Client: An arginine juts from a strand of my target, a Streptomyces DUF11 domain-containing protein, and meets both a strand and a helix of my 64-residue minibinder.

Target: MRGDLQPRRGPHVYPSEGSDTADGTGGTGPGSGPDGGPQAGSRAVTVVLGEAGATRTLRTGDDPLTLTVTVLNTTGGDAEDATDNLSVAAEGGTLSGGDVNVSLLAEDGSWRPIGHTARLTTATLPAGESRTHRVRISLPEGFPASVTRLRVTAFSNAGEETIT

Starting binder: HPEARIEFVSARELRRLRRRFGGLKREFRRWLRRKGIEPVPKDVNLYAKYFLAENLAEIKRRIA

Predicted starting complex, target first:
């Protein structure tokens, strides 16, 4: 797979790769999907999206929806340079910068703005350990009324093979 | 009063969709072009996951 375009556009996305071998299969469909791990699921770093007490509908002007991303390493080894990621996407459309406010709770306790497709951290996650990110999402004035559904996805990568 | 329903997509669901990615390479390349992205080889898997997350509903219809 090759890109024909230059330069990069869209949200800032960091290229650090971690192992993201998932439960379900180490095999790939026709044409080699992005999964490359031999022991999907049983060897994968586990990612859990959670939210405490928040509603599942968000309106312009509402207080931010707070959610957690927990990454747990139940494999038998360190997940070196695991890169945790978050994606907020519109169903049936494309979000522009500023369409959605996404912020990450920093170590100093402040909420730092991030892109709606963003790296949360890159760090080795030792065997048996976990880490949790707190993220909040709000809809600013000017949120496009045509967007009625947002999908929130989180994942973590370590050592993934390149798609060919 | 615009509002949005928030759906949470698990990493496990993304991995399942990746197994069927082979039939979507043309769509992925088109999506990269629209975004203005030319990924270096080590980033291709990352962008493929973003592509799957952004186009989940359409992809589910294509592989259903």
């Amino acid at each position: 797979m090759r890109g024909d375009l230059q330069p990069r556009r869209g949200p800032h996305v960091y290229p650090s790769e971690g192992s993201d071998t998932a439960d379900g299969t180490g095999g790939t469909g026709p044409g080699s999907g992005p999964d490359g791990g031999p022991q999907a699921g049983s060897r994968a770093v586990t990612v859990v999206l959670g939210e405490a007490g928040a509603t599942r509908t968000l309106r312009t002007g509402d207080d931010p929806l707070t959610l957690t991303v927990t990454v747990l390493n139940t494999t038998g080894g360190d997940a070196e340079d695991a890169t945790d990621n978050l994606s907020v996407a519109a169903e049936g459309g494309t979000l522009s910068g500023g369409d959605v406010n996404v912020s990450l709770l920093a170590e100093d306790g402040s909420w730092r703005p991030i892109g709606h497709t963003a790296r949360l951290t890159t760090a080795t996650l030792p065997a048996g350990e976990s880490r949790t990110h707190r993220v909040r999402i709000s809809l600013p004035e000017g949120f496009p009324a045509s967007v009625t559904r947002l999908r929130v996805t989180a994942f973590s990568n370590a050592g993934e093979e390149t798609i060919t | 009063h615009p509002e949005a329903r928030i759906e949470f997509v698990s990493a496990r669901e993304l991995r399942r969709l990746r197994r069927r990615f082979g039939g979507l390479k043309r769509e992925f390349r088109r999506w990269l072009r629209r975004k203005g992205i030319e990924p270096v080889p080590k980033d291709v898997n990352l962008y493929a996951k973003y592509f799957l997350a952004e186009n989940l509903a359409e992809i589910k219809r294509r592989i259903a």

Consultant: That is the target's Arg151. Every structure and effect we discuss comes from computation, not measurement. Replacements are always in the binder, the residues they touch are the target's, and each mutant faces the incumbent, the best design so far.

Client: How does Arg5Glu/Arg18Glu/Val44Pro affect the bound state? Arg5 pairs its backbone with Thr148 and Leu150, Arg18 has no lasting partner, and Val44 touches Thr162 and Ile163.

Consultant: It is predicted to be destabilised, with no reliable placement. Proline may disturb the binder's third helix.

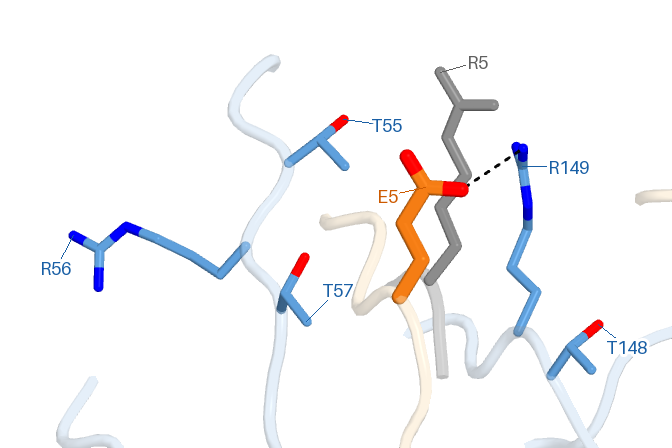
Arg5Glu near the target's Thr55 and Arg149, with the old side chain gray, the new orange and target residues blue. Dashes in these pictures mark polar contacts in a single prediction; the text goes by what most predictions agree on, which may be fewer bonds.

Client: Does Ala11Leu/Gly36Glu/Glu38Asp cost us predicted binding? Ala11 grazes Val47, Ala154 and Phe155, loop residue Gly36 brushes Arg9, and Glu38 is free.

Consultant: Yes, predicted binding falls, and the pose is uncertain. Leucine may crowd the space alanine occupies.

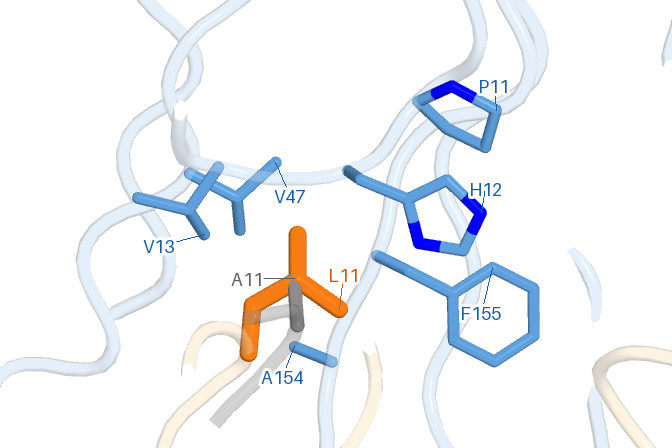
Ala11Leu near the target's Val47, Ala154 and Phe155.

Client: Might Arg19Asp/Lys42Arg/Tyr50Arg be predicted to bind more poorly? The first two positions make glancing contacts; Tyr50, in the third helix, hydrogen-bonds to Asn85 and covers Ser87, Thr117 and Phe155.

Consultant: Yes, poorer binding is expected, without a trustworthy pose. That uncharged patch may not welcome arginine.

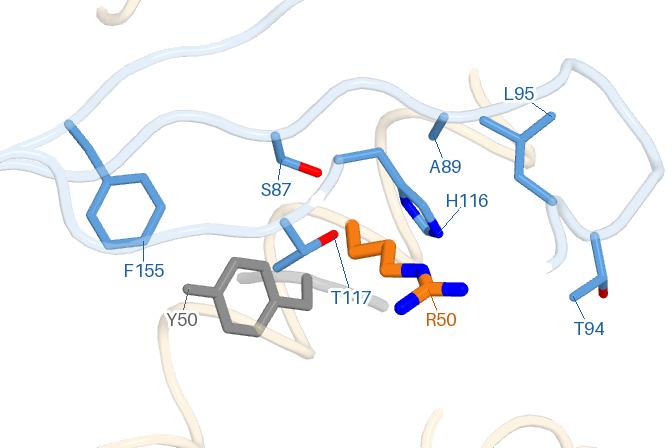
Tyr50Arg near the target's Ser87, Thr117 and Phe155.

Client: Would switching to Ile6Leu/Arg15Tyr/Lys35Glu improve our hit? Strand residue Ile6 nestles among Arg56, Leu58, Leu65 and Leu150, Arg15 salt-bridges Asp20, and Lys35 skims Arg9 and Thr94.

Consultant: No, a predicted setback, with no dependable pose. Leucine favors strands less than isoleucine, though losing the salt bridge could also matter.

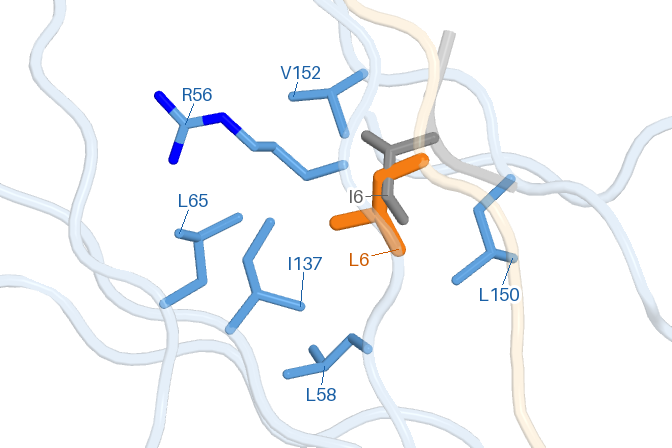
Ile6Leu among the target's Leu58, Leu65 and Leu150.

Client: With Arg19Asn/Leu46Val/Asn55Gln, should we expect improvement? Leu46 rests against Asn85 and Phe155; the other two hardly reach the target.

Consultant: No, expect a steep decline and an unresolved pose. Valine is shorter and less suited to helices, which may contribute.

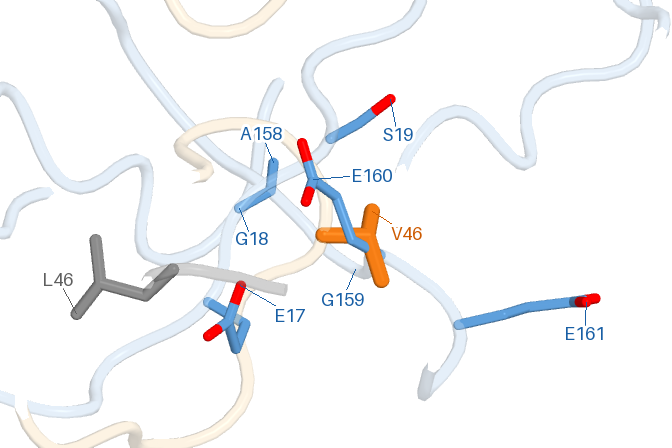
Leu46Val laid onto the earlier pose, with the target's Glu17, Ser19 and Glu160.

Client: Judge Glu3Asp/Asp43Glu/Tyr47Met: does computed binding drop? Glu3 salt-bridges Arg59, Asp43 brushes Pro15 and Glu17, and Tyr47 has no regular partner.

Consultant: Yes, predicted binding drops, and no pose is convincing. Aspartate might fall short of Arg59.

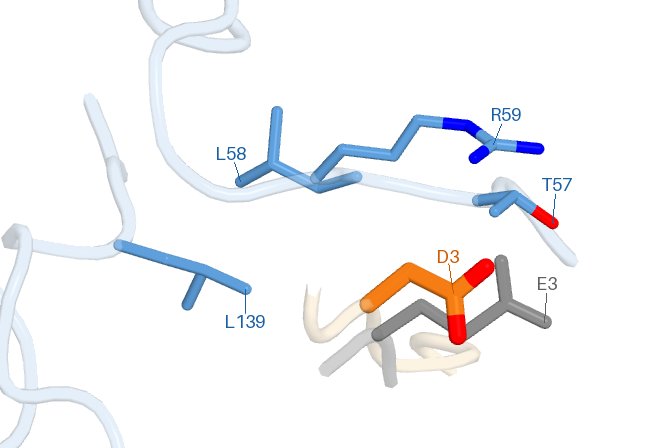
Glu3Asp beside the target's Thr57 and Arg59.

Client: What does Val9Leu/Leu24Phe/Ala57Asp do to the bound state? Val9 touches Arg151 and pairs with Val152, Leu24 is unengaged, and Ala57 meets Glu91.

Consultant: It is stabilised in the prediction, so this becomes the incumbent. Leu9 adds contact with Thr153, while Phe24 stays unengaged. Asp57 salt-bridges Arg149 and Arg151, plausibly outweighing repulsion from Glu91.

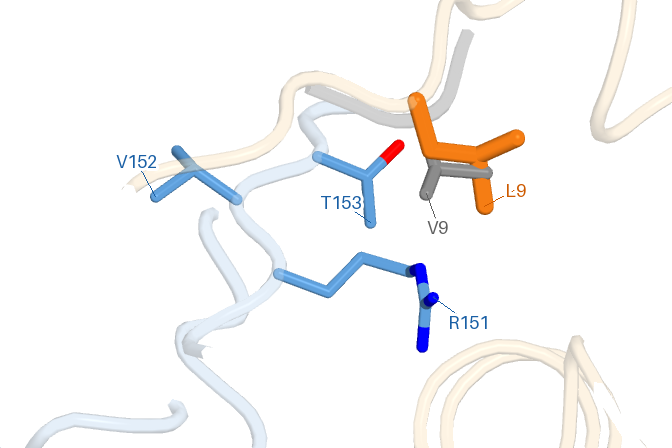
Val9Leu beside the target's Arg151, Val152 and Thr153.

Client: Is there a cost to Pro2Gln/Arg18Tyr/Leu56Tyr? Pro2 meets Thr60 and Ala145, Arg18 now reaches Glu161's backbone and Ile163, and Leu56 leans on Arg151.

Consultant: No, it gains predicted binding and takes over. The pose shifts, and Gln2 adds a backbone hydrogen bond to Thr60, perhaps because it has the amide hydrogen proline lacks. Tyr18 keeps Ile163 and Tyr56 keeps Arg151; the credit cannot be divided.

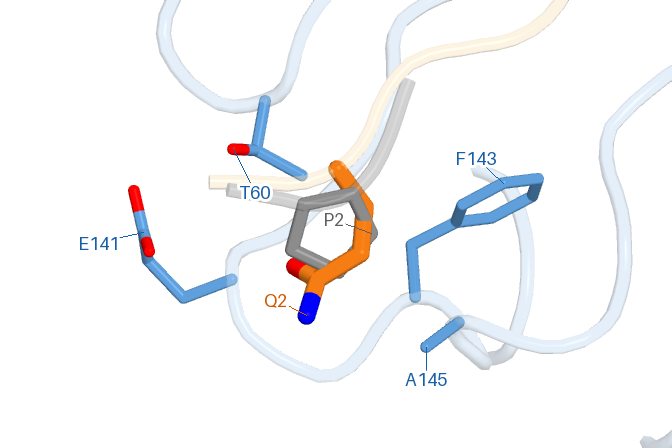
Pro2Gln near the target's Thr60 and Ala145.

Client: Is Ala4Gln/Ala11Leu/Tyr50Asp expected to bind less well? Ala4 tucks against Phe143, Thr148 and Leu150, Ala11 against Val47, and Tyr50 holds its original patch.

Consultant: Yes, much poorer binding is expected, with no credible pose. Glutamine may be too large and polar for that hydrophobic recess.

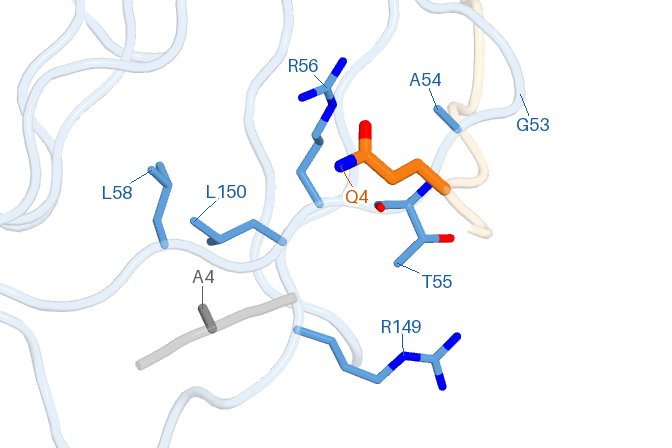
Ala4Gln laid onto the earlier pose, near the target's Leu58 and Leu150.

Client: Would Glu7Asp/Lys49Glu/Tyr56Arg beat the incumbent? Glu7 salt-bridges Arg149, Lys49 touches Phe155 and salt-bridges Glu160, and Tyr56 lies against Arg151.

Consultant: No, a major predicted setback, and the placement is unreliable. Glu49 and Arg56 could each face a like charge.

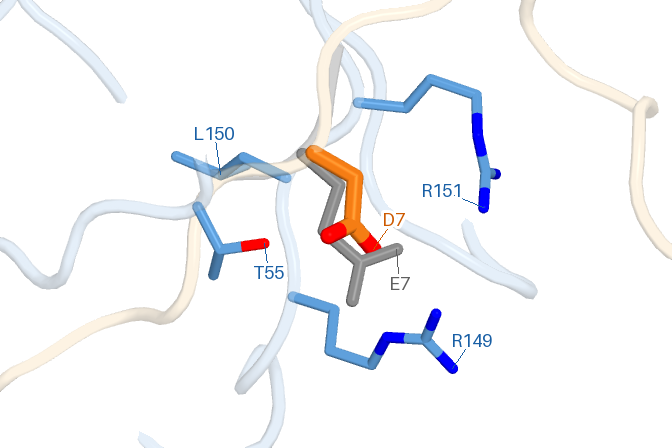
Glu7Asp laid onto the earlier pose, near the target's Arg149 and Arg151.

Client: Can we expect improvement from Glu7Phe/Arg19Gln/Tyr50Met? Glu7 has its salt bridge, Arg19 is free, and Tyr50 bonds to Asn85.

Consultant: No, expect a decline. Phe7 still touches Arg149 and Met50 still touches Asn85, but both polar interactions vanish. The pose shifts, and Ile6 leaves Leu58 and Leu65. Any of these losses could contribute.

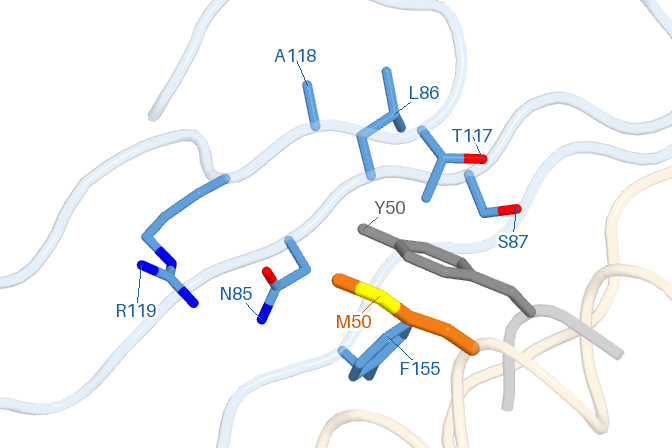
Tyr50Met near the target's Asn85, Thr117 and Phe155.

Client: Does modelled binding drop with Ser10Ala/Ala11Val? Ser10, just before the first helix, grazes Thr153; Ala11 touches Val47.

Consultant: Yes, it drops sharply in the prediction. The pose moves, Ala10 has no lasting partner, and Val11 retains Val47. These contacts hardly explain it; serine may cap the helix, or valine may crowd it.

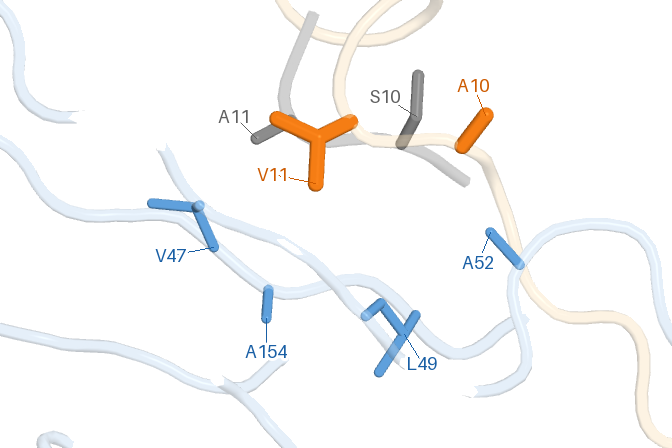
Ala11Val and Ser10Ala near the target's Val47 and Ala154.

Client: How would you characterise the bound state with His1Arg/Phe8Leu? His1 hydrogen-bonds to Thr60; Phe8 contacts Leu49, Glu51, Ala52, Ala54, Leu67 and Val152.

Consultant: Essentially unaltered in the prediction, so the incumbent stays. In a shifted pose, Arg1 salt-bridges Asp62 but approaches Arg59. Leu8 keeps only Leu49, Leu67 and Val152, perhaps the partners that matter most.

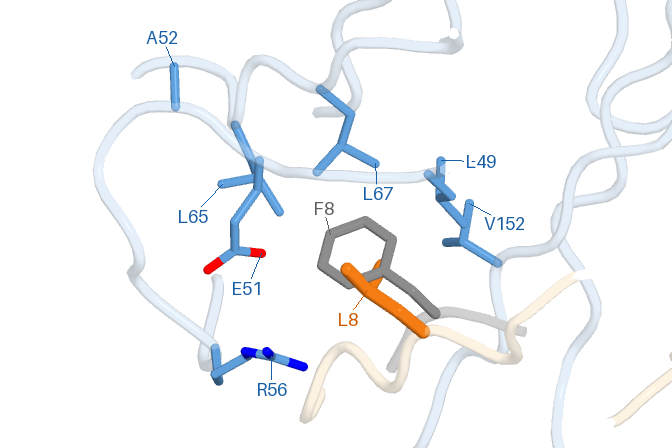
Phe8Leu among the target's Leu49, Leu67 and Val152.

Client: Do we sacrifice predicted binding with His1Arg/Lys49Phe/Tyr50Asn? His1 holds Thr60, Lys49 meets Phe155 and Glu160, and Tyr50 spans Asn85, Ser87, Thr117 and Phe155.

Consultant: No, predicted binding rises, giving a new incumbent. The pose shifts and Arg1 again reaches Asp62. Phe49 gives up the salt bridge but meets Tyr14 and Phe155, while Asn50 hydrogen-bonds to Ser87 and Thr117. Aromatic contact and a compact, neutral amide plausibly suit these neighboring patches.

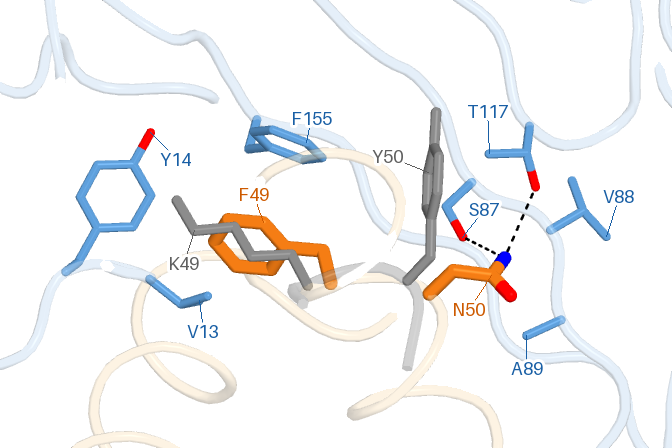
Tyr50Asn and Lys49Phe near the target's Tyr14, Ser87, Thr117 and Phe155, with the old binder laid onto the new pose.

Client: Might Arg19Met/Glu54Asp/Arg62Lys be expected to weaken binding? Glu54 bonds backbone to backbone with Gly92 and touches Gly93; neither arginine has a steady partner.

Consultant: Yes, far weaker binding is expected, with the pose in doubt. Aspartate favors helices less and might disturb that backbone contact.

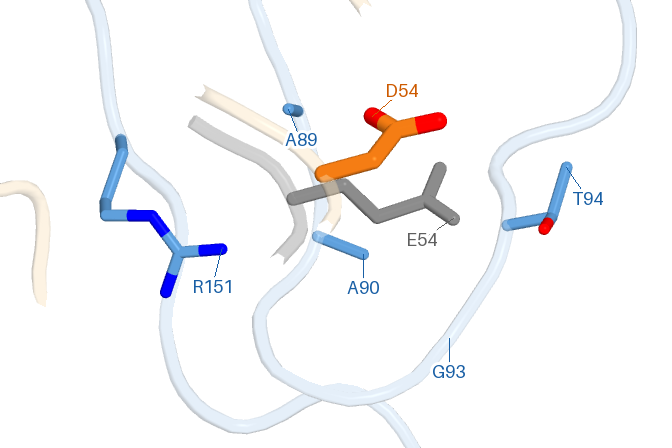
Glu54Asp near the target's Ala89, Gly93 and Arg151.

Client: Would adopting Leu9Val/Val44Arg improve our hit? Leu9 touches Arg151 and bonds through its backbone to Val152 and Thr153; Val44 meets Thr162 and Ile163.

Consultant: Yes, a predicted improvement, and it carries forward. Val9 preserves those contacts, Arg44 reaches Thr164 instead, and Asn50 settles against Thr117. Valine's strand preference may help, but neither replacement is isolated.

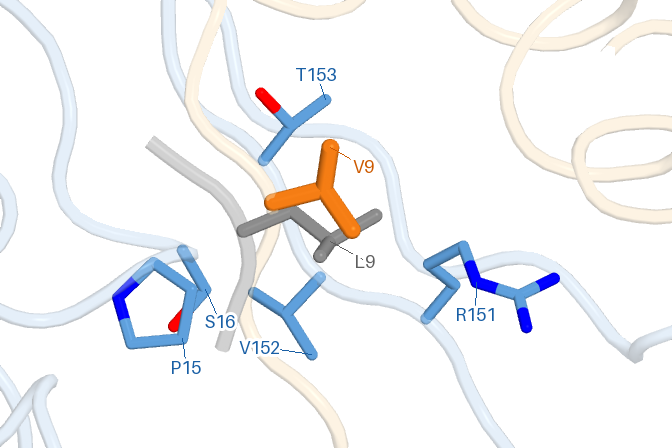
Leu9Val beside the target's Arg151, Val152 and Thr153.

Client: If we introduce Leu46Phe/Tyr47Arg/Glu54His, should the binder improve? Leu46 fits among Asn85, Thr117, Ala118 and Phe155, Tyr47 touches Thr117, and Glu54 holds Gly92 and Gly93.

Consultant: No, expect a large decline. Phe46 trades Ala118 and Phe155 for Arg119, Arg47 disengages, and His54 moves to Ala89. The pose shifts and Asn50 loses its Thr117 hydrogen bond, suggesting the helix no longer seats well.

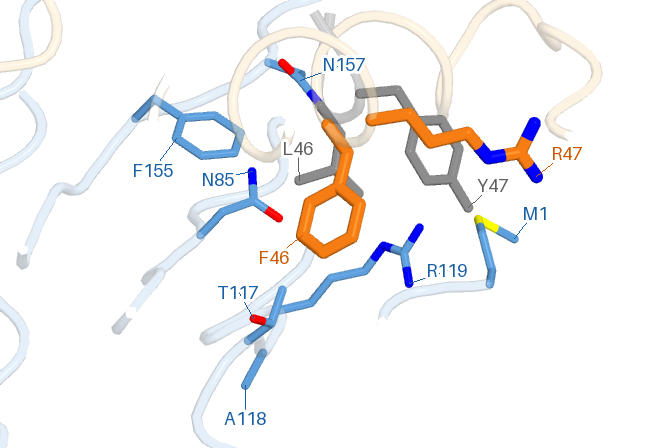
Leu46Phe and Tyr47Arg near the target's Thr117, Arg119 and Phe155, with the old binder laid onto the new pose.

Client: Which design comes out best?

Consultant: The incumbent from the Leu9Val/Val44Arg mutant, predicted to bind far better than the start, with a confidently modelled interface. Overall it carries His1Arg/Pro2Gln/Arg18Tyr/Leu24Phe/Val44Arg/Lys49Phe/Tyr50Asn/Leu56Tyr/Ala57Asp.

Final binder: RQEARIEFVSARELRRLYRRFGGFKREFRRWLRRKGIEPVPKDRNLYAFNFLAENYDEIKRRIA

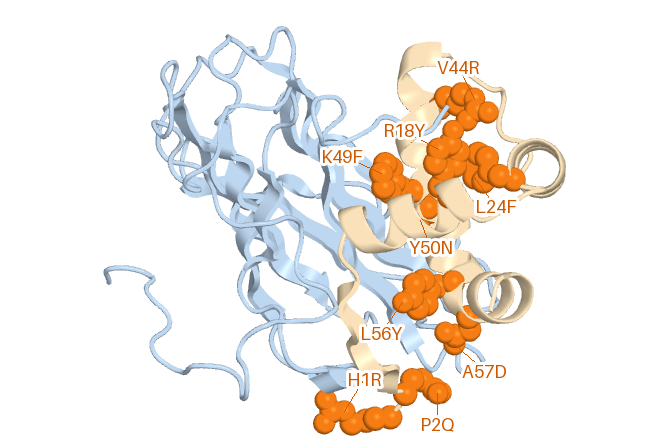
The final complex, target pale blue and binder pale orange, with side chains differing from the start as orange spheres.

Client: What does this target want from a binder?

Consultant: The predictions favor a strand that pairs with the target's Arg56 to Thr60 on one side and Thr148 to Thr153 on the other. It presents small Ala4 and hydrophobic Ile6 and Phe8, with leucine apparently tolerated at 8. Binder Glu3 answers the target's Arg59, while Glu7 and Asp57 answer Arg149 and Arg151. The third helix offers Leu46 and aromatic Phe49 to the target's Phe155, and neutral, polar Asn50 to Ser87 and Thr117.

The predictions argue against enlarging binder positions 4 or 11, charging 50, resizing Leu46, shortening Glu3 or Glu7, and replacing Glu54. Every mutant combines replacements, so each of these preferences remains an inference.